Biochemist: A methionine in a loop, just ahead of two closely spaced cysteines, marks this site on a thiol reductase thioredoxin from Bacillaceae.

The target is: MNEWTREKLLEEIEGEETLSVVYFYTPMCGTCGLASKMLNITKELFPNLVFGQIDVNYARELALKWEIESVPCVIVFYKGKLLEKKYALQSVEHLYHWFNELQSKIN

The starting nanobody is: EVQLVESGGGLVQAGGSLRLSCAASGFTVSEAIFYWYRQAPGKEREWVAAIFIDGSTDYADSVKGRFTISRDNSKNTVYLQMNSLKPEDTAVYYCNVWIRIPSGAAKYYWGQGTQVTVSS

Predicted complex (target, then binder):
Amino acid sequence: MNEWTREKLLEEIEGEETLSVVYFYTPMCGTCGLASKMLNITKELFPNLVFGQIDVNYARELALKWEIESVPCVIVFYKGKLLEKKYALQSVEHLYHWFNELQSKIN
Amino acid sequence: EVQLVESGGGLVQAGGSLRLSCAASGFTVSEAIFYWYRQAPGKEREWVAAIFIDGSTDYADSVKGRFTISRDNSKNTVYLQMNSLKPEDTAVYYCNVWIRIPSGAAKYYWGQGTQVTVSS
């Protein structure tokens, strides 16, 4: 997944064509490496979705705005609005079903 | 139990100084990332300063050169030294921390805040 600046993140979530999937992490997080790996695998199954990641320490006020209380955290945006937020990234299979469900909601 | 308790707020004249304290319990301050935020009346809460695990620091442009974040590992406490205070610095100041929890995730916590009032 592409590492985003705060400015890039704000630009990408305003897209109107598809879902934007944003992964929030911090270097101190012990499980964030596994979460990143699962998301990178799942991303290959959704070439029409936009995926990016950001270190939450460079998104401080955004973390407050979106009430991010823990990392790893995945937020899915549609047309600039927070659609869903999850902290528990159980498996690639779980993520696959989740993104399919969300994709069906916007079609 | 993780707790953050801010203290050191009060009323001060413009140009004066205050030092805020954030006393931490339930974790070791050297293992966490600390922030100071503030919220002025009628405004959204804004970030002020950060101190990272490696001791590096970062500041909002509005406070650079006037405020200094530091930590004292022996007292398990983080400080915000505020110099050259302006009426615009009037706000409730909050400390906030990111800590690694046993599951391996990182989670953040807030203190209850301390009032700083800068009179002209």

How do they meet?

Structural biologist: With each chain numbered sequentially, not by an antibody scheme, that methionine is target Met28, and all three of the nanobody's CDR loops touch it. CDR3 also pairs with the target's backbone, while framework residues meet helical target residues Arg60, Glu61 and Leu64. Every structure and change in binding here is predicted, not measured.

Biochemist: What happens with nanobody Arg100 to His, Gly104 to Tyr and Ala105 to Leu, all in CDR3?

Structural biologist: Arg100 rests against target Met28, Gly104 forms backbone hydrogen bonds with target Gly30 and Thr31, and Ala105 grazes the surface nearby. The variant is predicted to bind worse. Its placement is uncertain, but bulkier side chains may crowd this close approach.

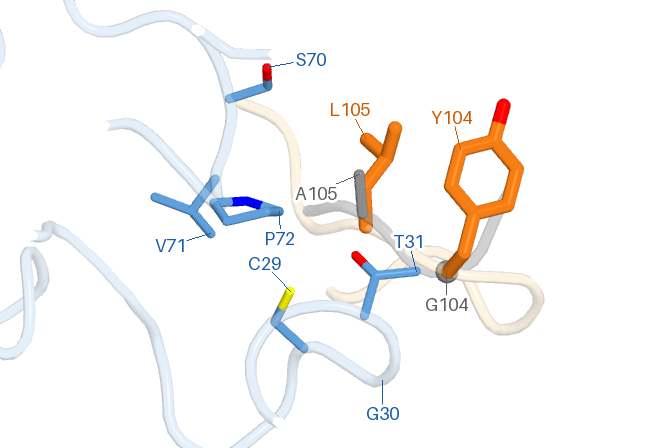
Gly104 to Tyr and Ala105 to Leu, with old side chains gray, new ones orange, and target residues including Cys29, Thr31 and Pro72 blue. Each close-up shows one of several predicted models, with close polar atoms joined by dashes; the text counts only contacts that most of the models share.

Biochemist: And Gly104 to Val alone?

Structural biologist: Replacing that backbone-bonded glycine is expected to hurt. No reliable pose emerges, though a branched side chain plausibly lacks the room or flexibility that glycine has.

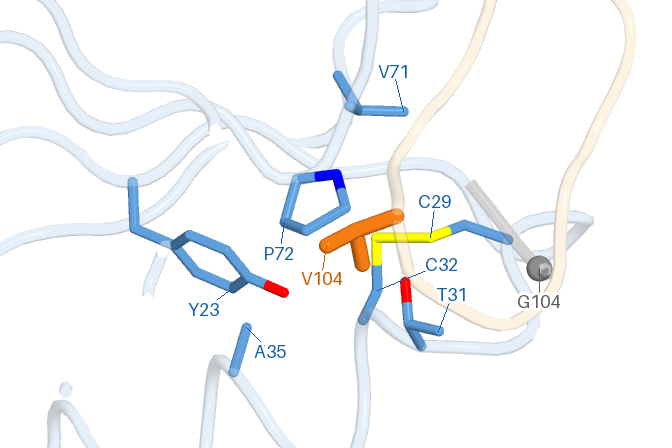
Gly104 to Val, overlaid on the earlier pose near target Cys29, Thr31 and Pro72.

Biochemist: What about Ala106 to Thr?

Structural biologist: This CDR3 alanine touches target Cys29, and its backbone hydrogen-bonds to target Ser70 and Val71. Threonine is predicted to be deleterious. Its contacts are unresolved, but extra bulk could push the backbones apart.

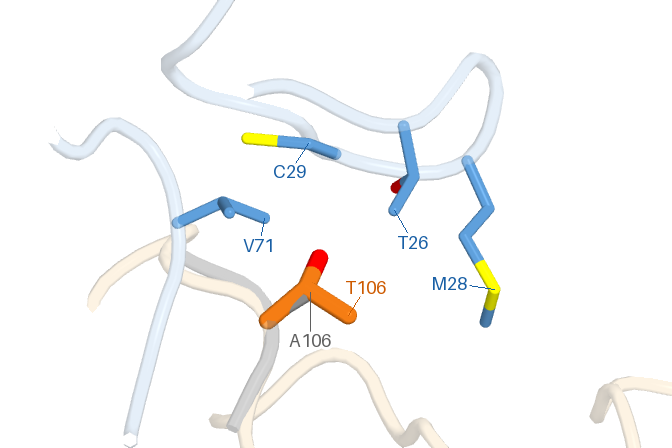
Ala106 to Thr beside target Cys29 and Val71.

Biochemist: Suppose Tyr35 to Ser, Ile99 to Pro and Tyr108 to Met come together.

Structural biologist: Tyr35 in CDR1 hydrogen-bonds to target Asn57 and leans on Arg60. In CDR3, Ile99 brushes target Met28, and Tyr108 packs and hydrogen-bonds along target Ile68 and Glu69. The combination is expected to reduce affinity. Without a dependable structure, lost aromatic packing and a proline-distorted loop are both possible causes.

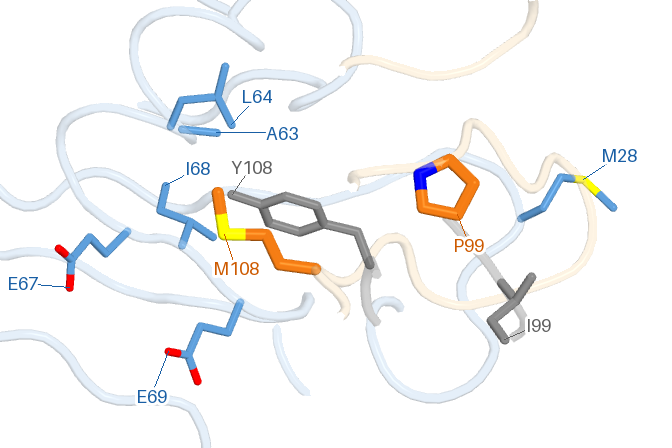
Tyr108 to Met and Ile99 to Pro with target Met28, Ile68 and Glu69.

Biochemist: How about Tyr35 to Glu, Trp98 to Asp and Gly104 to Ile?

Structural biologist: Besides the tyrosine and glycine contacts, this involves CDR3's Trp98, which lies across target Val56, Glu69, Ser70 and Val71. Predicted binding is worse, and the arrangement is unclear. Burying acids could be costly, although replacing the glycine might suffice.

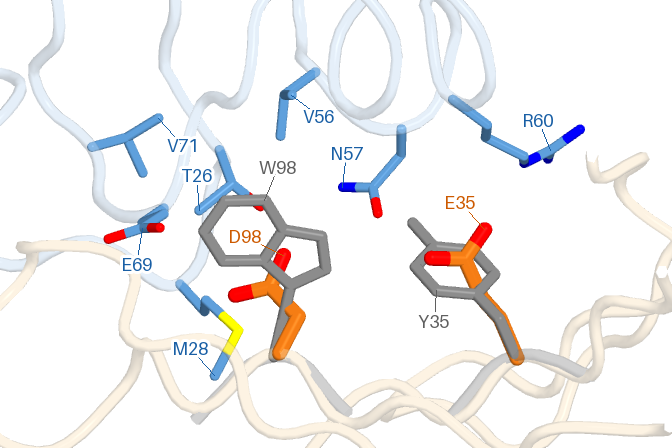
Trp98 to Asp and Tyr35 to Glu, overlaid on the earlier pose near target Val56, Asn57 and Glu69.

Biochemist: And Tyr35 to Gln, Phe52 to Leu and Trp98 to Arg?

Structural biologist: Phe52 in CDR2 sits against target Asn57, as Tyr35 does, while Trp98 covers neighbouring target Val56. This set is expected to hurt. It removes three aromatic rings and gives no trustworthy pose, so the cause cannot be isolated.

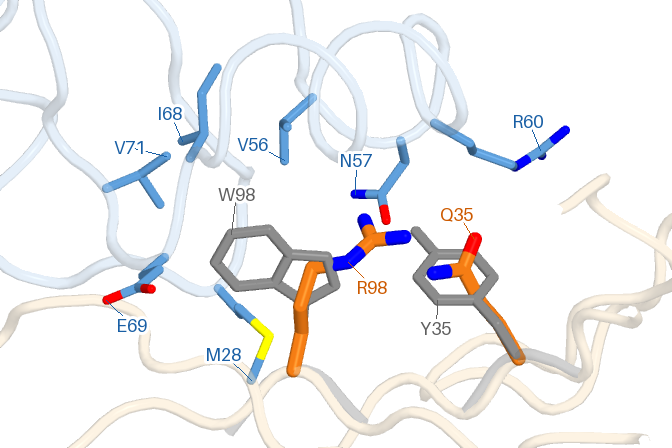
Trp98 to Arg and Tyr35 to Gln, overlaid on the earlier pose near target Val56, Asn57 and Arg60.

Biochemist: What does Ala50 to Lys do?

Structural biologist: Ala50 in CDR2 only just reaches target Arg60. Lysine is predicted to be deleterious. Its position is uncertain, but a long, positive side chain could crowd and repel that arginine.

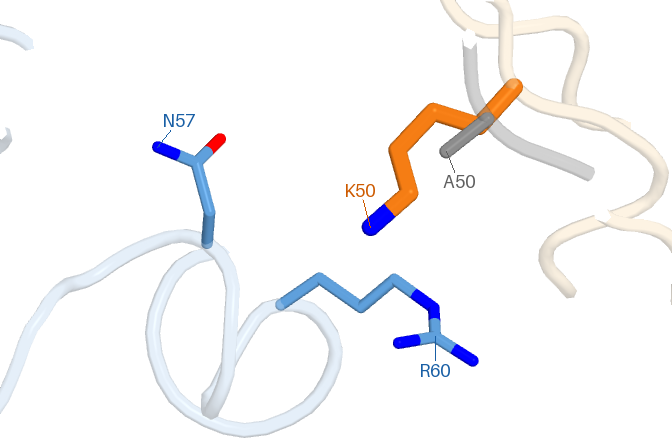
Ala50 to Lys beside target Asn57 and Arg60.

Biochemist: And Ile53 to Tyr?

Structural biologist: This CDR2 isoleucine rests on target Met28. The mutation is predicted to be roughly neutral, so the starting nanobody remains the current lead. The position may tolerate a ring, though its contacts are undetermined.

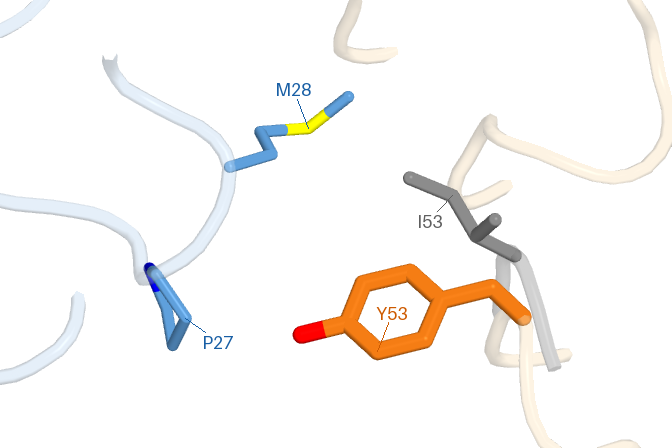
Ile53 to Tyr beside target Pro27 and Met28.

Biochemist: Next door, what about Phe52 to Asp?

Structural biologist: Removing the ring from target Asn57 is predicted to be beneficial, and this variant becomes the current lead. Asp52 makes no persistent target contact here, so contacts do not explain the gain. An acid may simply suit the polar surroundings near target Arg60.

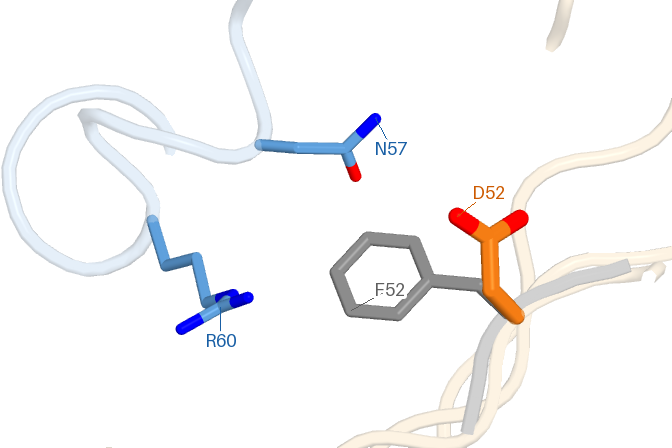
Phe52 to Asp with target Asn57 and Arg60.

Biochemist: On that background, what of Glu31 to Arg, Gly104 to Arg and Ala105 to His?

Structural biologist: Glu31 in CDR1 skims target Met28, Gly104 still bonds to target Gly30 and Thr31, and Ala105 lightly contacts the patch around target Cys29. The variant is predicted to bind far worse. No clear pose results, but crowding at the glycine position is again a suspect.

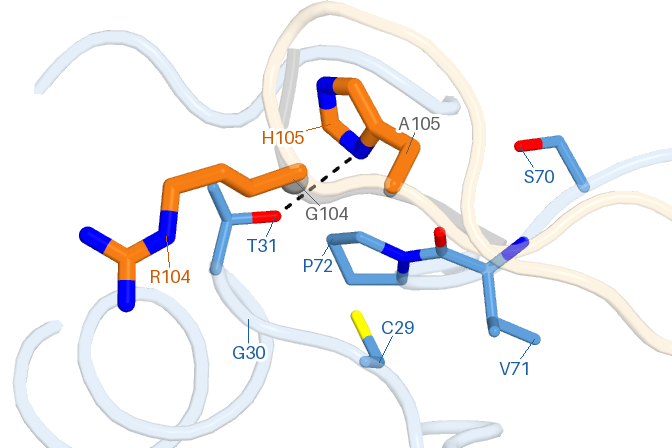
Ala105 to His and Gly104 to Arg near target Cys29, Gly30 and Thr31.

Biochemist: Take Glu31 to Asn, Arg100 to Gln and Tyr108 to Phe.

Structural biologist: Glu31 grazes target Met28 and Arg100 packs against it, while Tyr108 now holds target Glu69 through packing and a backbone hydrogen bond. Together the mutations are expected to reduce affinity. The geometry is unsettled, and none can be singled out.

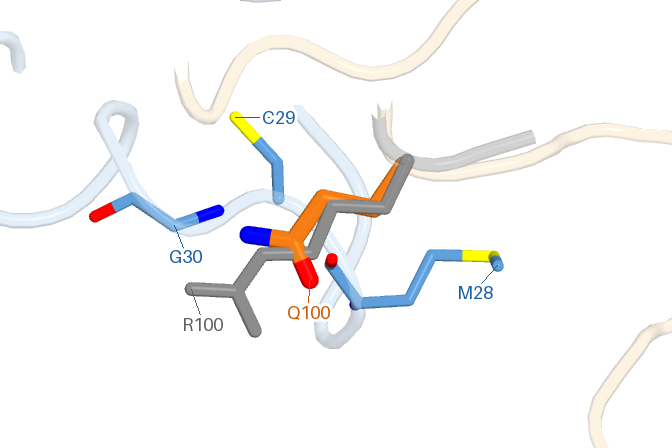
Arg100 to Gln near target Met28, Cys29 and Gly30.

Biochemist: What about Arg100 to Gln by itself?

Structural biologist: Changing only that arginine beside target Met28 is expected to hurt greatly. There is no reliable structure to inspect, but the comparison suggests that the other two mutations partly cushion its loss.

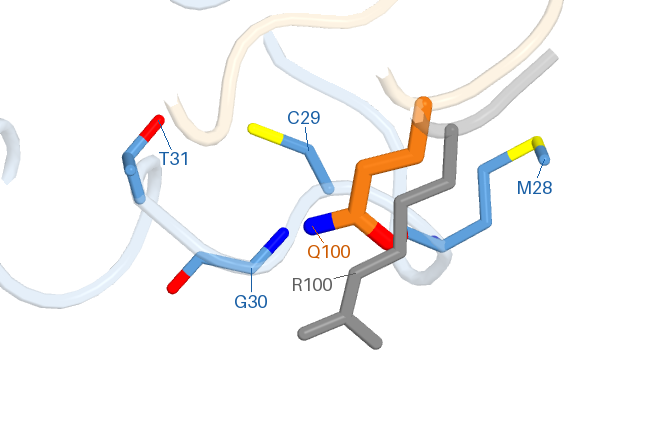
Arg100 to Gln alone, overlaid on the earlier pose near target Met28 and Gly30.

Biochemist: And Phe34 to Met?

Structural biologist: Phe34 in CDR1 has no lasting contact with the target. Methionine is predicted to be strongly deleterious, with no well-defined complex. Contacts cannot explain this; perhaps the ring supports the nanobody's own loops.

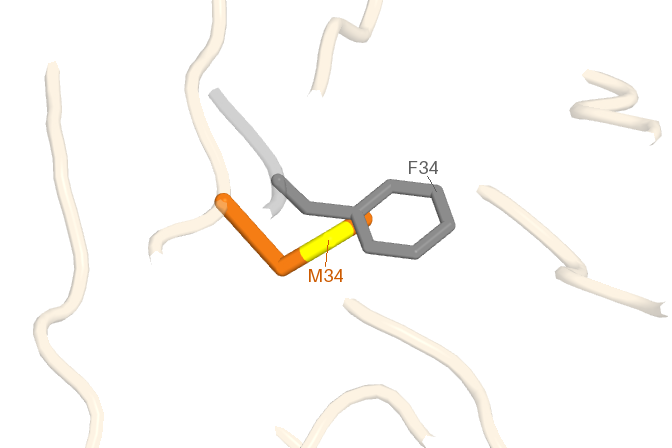
Phe34 to Met, with no target residue close enough to draw.

Biochemist: How do Ile53 to Leu, Ile99 to Ala and Tyr108 to Phe fare?

Structural biologist: Ile53 presses on target Met28, Ile99 brushes it, and Tyr108 lies along target Glu69. This variant is predicted to bind better, so all three mutations join Asp52 in the current lead. Phe108 keeps the packing and backbone bond, suggesting the hydroxyl is dispensable, and Ala99 still grazes the methionine. Nanobody Leu53 and Arg100 no longer pack there, while Trp98 gains target Ile68. No single mutation can take the credit.

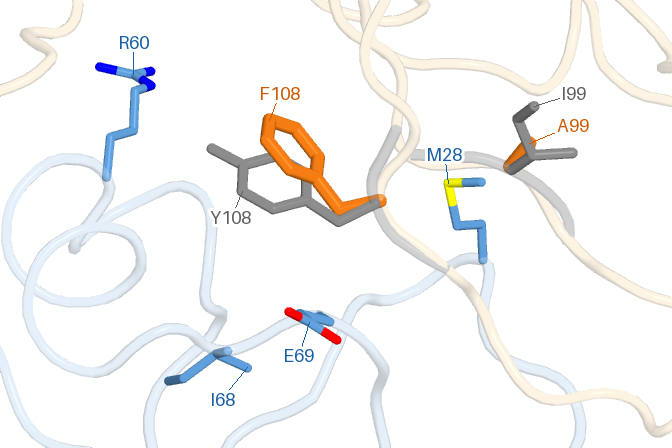
Tyr108 to Phe and Ile99 to Ala with target Met28, Ile68 and Glu69.

Biochemist: Then what does Arg100 to Phe do?

Structural biologist: The arginine now only skims target Met28 and Gly30. Replacing it is expected to reduce affinity sharply, and the ring cannot be placed with confidence. Such light contacts do not explain the loss. Since glutamine also fares poorly, arginine's charge or its influence on loop shape may matter.

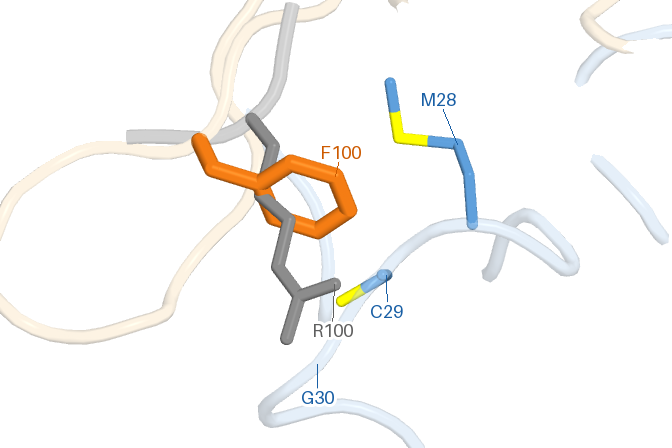
Arg100 to Phe near target Met28, Cys29 and Gly30.

Biochemist: Consider Ala32 to Pro, Trp98 to Ser and Ala106 to Ser.

Structural biologist: Ala32 in CDR1 lightly meets target Met28, Trp98 spans target Val56 and Ile68 through Val71, and Ala106's backbone bonds to target Ser70 and Val71. Far worse binding is predicted. The pose is doubtful, but lost hydrophobic bulk or a strained CDR1 could contribute.

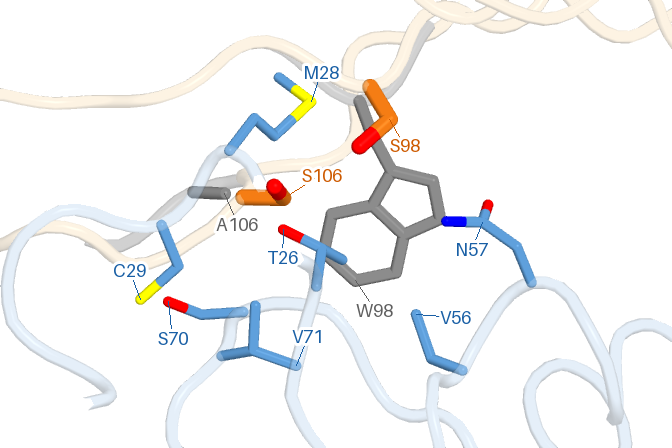
Trp98 to Ser and Ala106 to Ser, overlaid on the earlier pose near target Val56, Ser70 and Val71.

Biochemist: And Lys107 to Asn?

Structural biologist: This CDR3 lysine makes glancing contact with target Glu69 and Ser70. The mutation is expected to hurt substantially. Its new contacts are unknown, but it may forfeit an attraction to the glutamate.

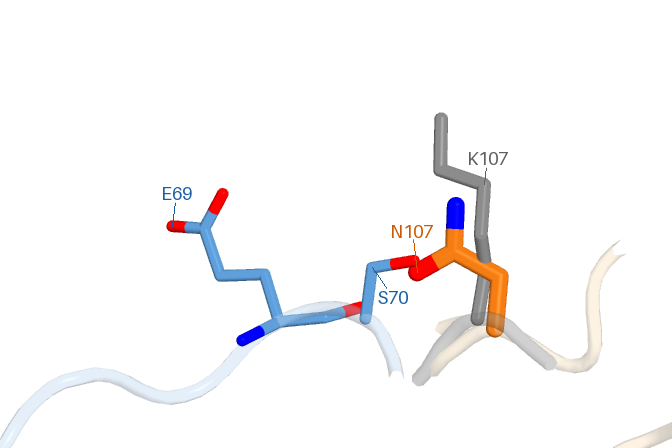
Lys107 to Asn, overlaid on the earlier pose near target Glu69 and Ser70.

Biochemist: What about Trp98 to Leu?

Structural biologist: The tryptophan still covers target Val56 and Ile68 through Val71. Leucine is expected to enhance affinity greatly and is carried forward. It packs instead against target Thr26 and Met28. Nanobody Leu53 now meets target Met28, Lys107 meets target Ser70, and Phe108 reaches target Val56, although Ala106 loses its bond to target Ser70. A smaller hydrophobic side chain probably lets its neighbours settle closer.

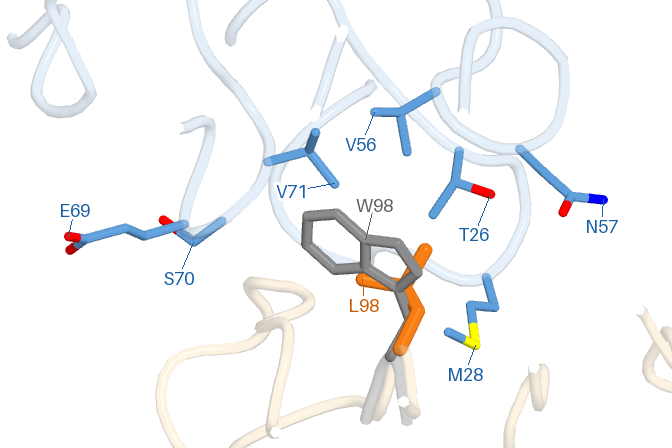
Trp98 to Leu among target Thr26, Met28, Val56 and Val71.

Biochemist: Which design comes out best overall?

Structural biologist: That one, which is predicted to bind far better than the start. It carries Phe52 to Asp, Ile53 to Leu, Trp98 to Leu, Ile99 to Ala and Tyr108 to Phe, and its interface is modelled with confidence.

Its sequence is: EVQLVESGGGLVQAGGSLRLSCAASGFTVSEAIFYWYRQAPGKEREWVAAIDLDGSTDYADSVKGRFTISRDNSKNTVYLQMNSLKPEDTAVYYCNVLARIPSGAAKFYWGQGTQVTVSS

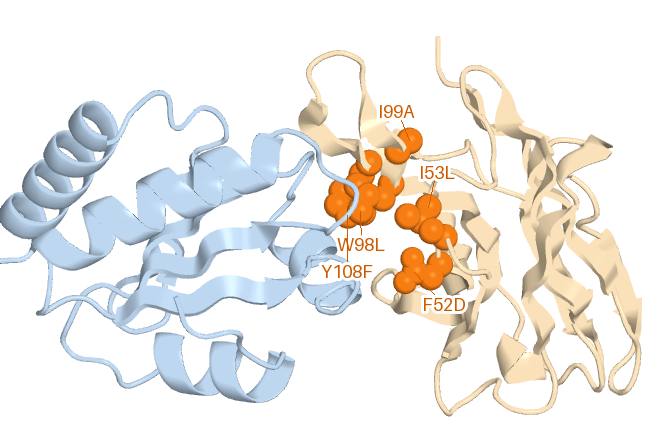
The final complex, with the target pale blue, the nanobody pale orange and the changed side chains as orange spheres.

Biochemist: So what does this target want from a binder?

Structural biologist: The predictions favor aliphatic side chains around target Met28, supplied by nanobody Ile33, Leu53 and Leu98. They favor close backbone pairing from CDR3: Gly104 with target Gly30 and Thr31, a small Ala106 with target Val71, and Phe108 with target Glu69, its ring also reaching target Val56 and Ala63.

On the polar side, nanobody Tyr35 and Asp52 hydrogen-bond to target Asn57 in the final model, and nanobody Asp58 forms a salt bridge with target Arg60. Framework Tyr37, Arg45, Trp47 and Trp110 cover the target helix bearing Arg60 and Leu64.

The predictions also favor keeping nanobody Phe34, Arg100 and Lys107, which seem to matter more than their contacts suggest. They argue against added bulk at nanobody positions 104 and 106 and against lysine at 50. Polar replacements at 35 and 98 look unfavorable too, though that evidence comes only from combined mutations.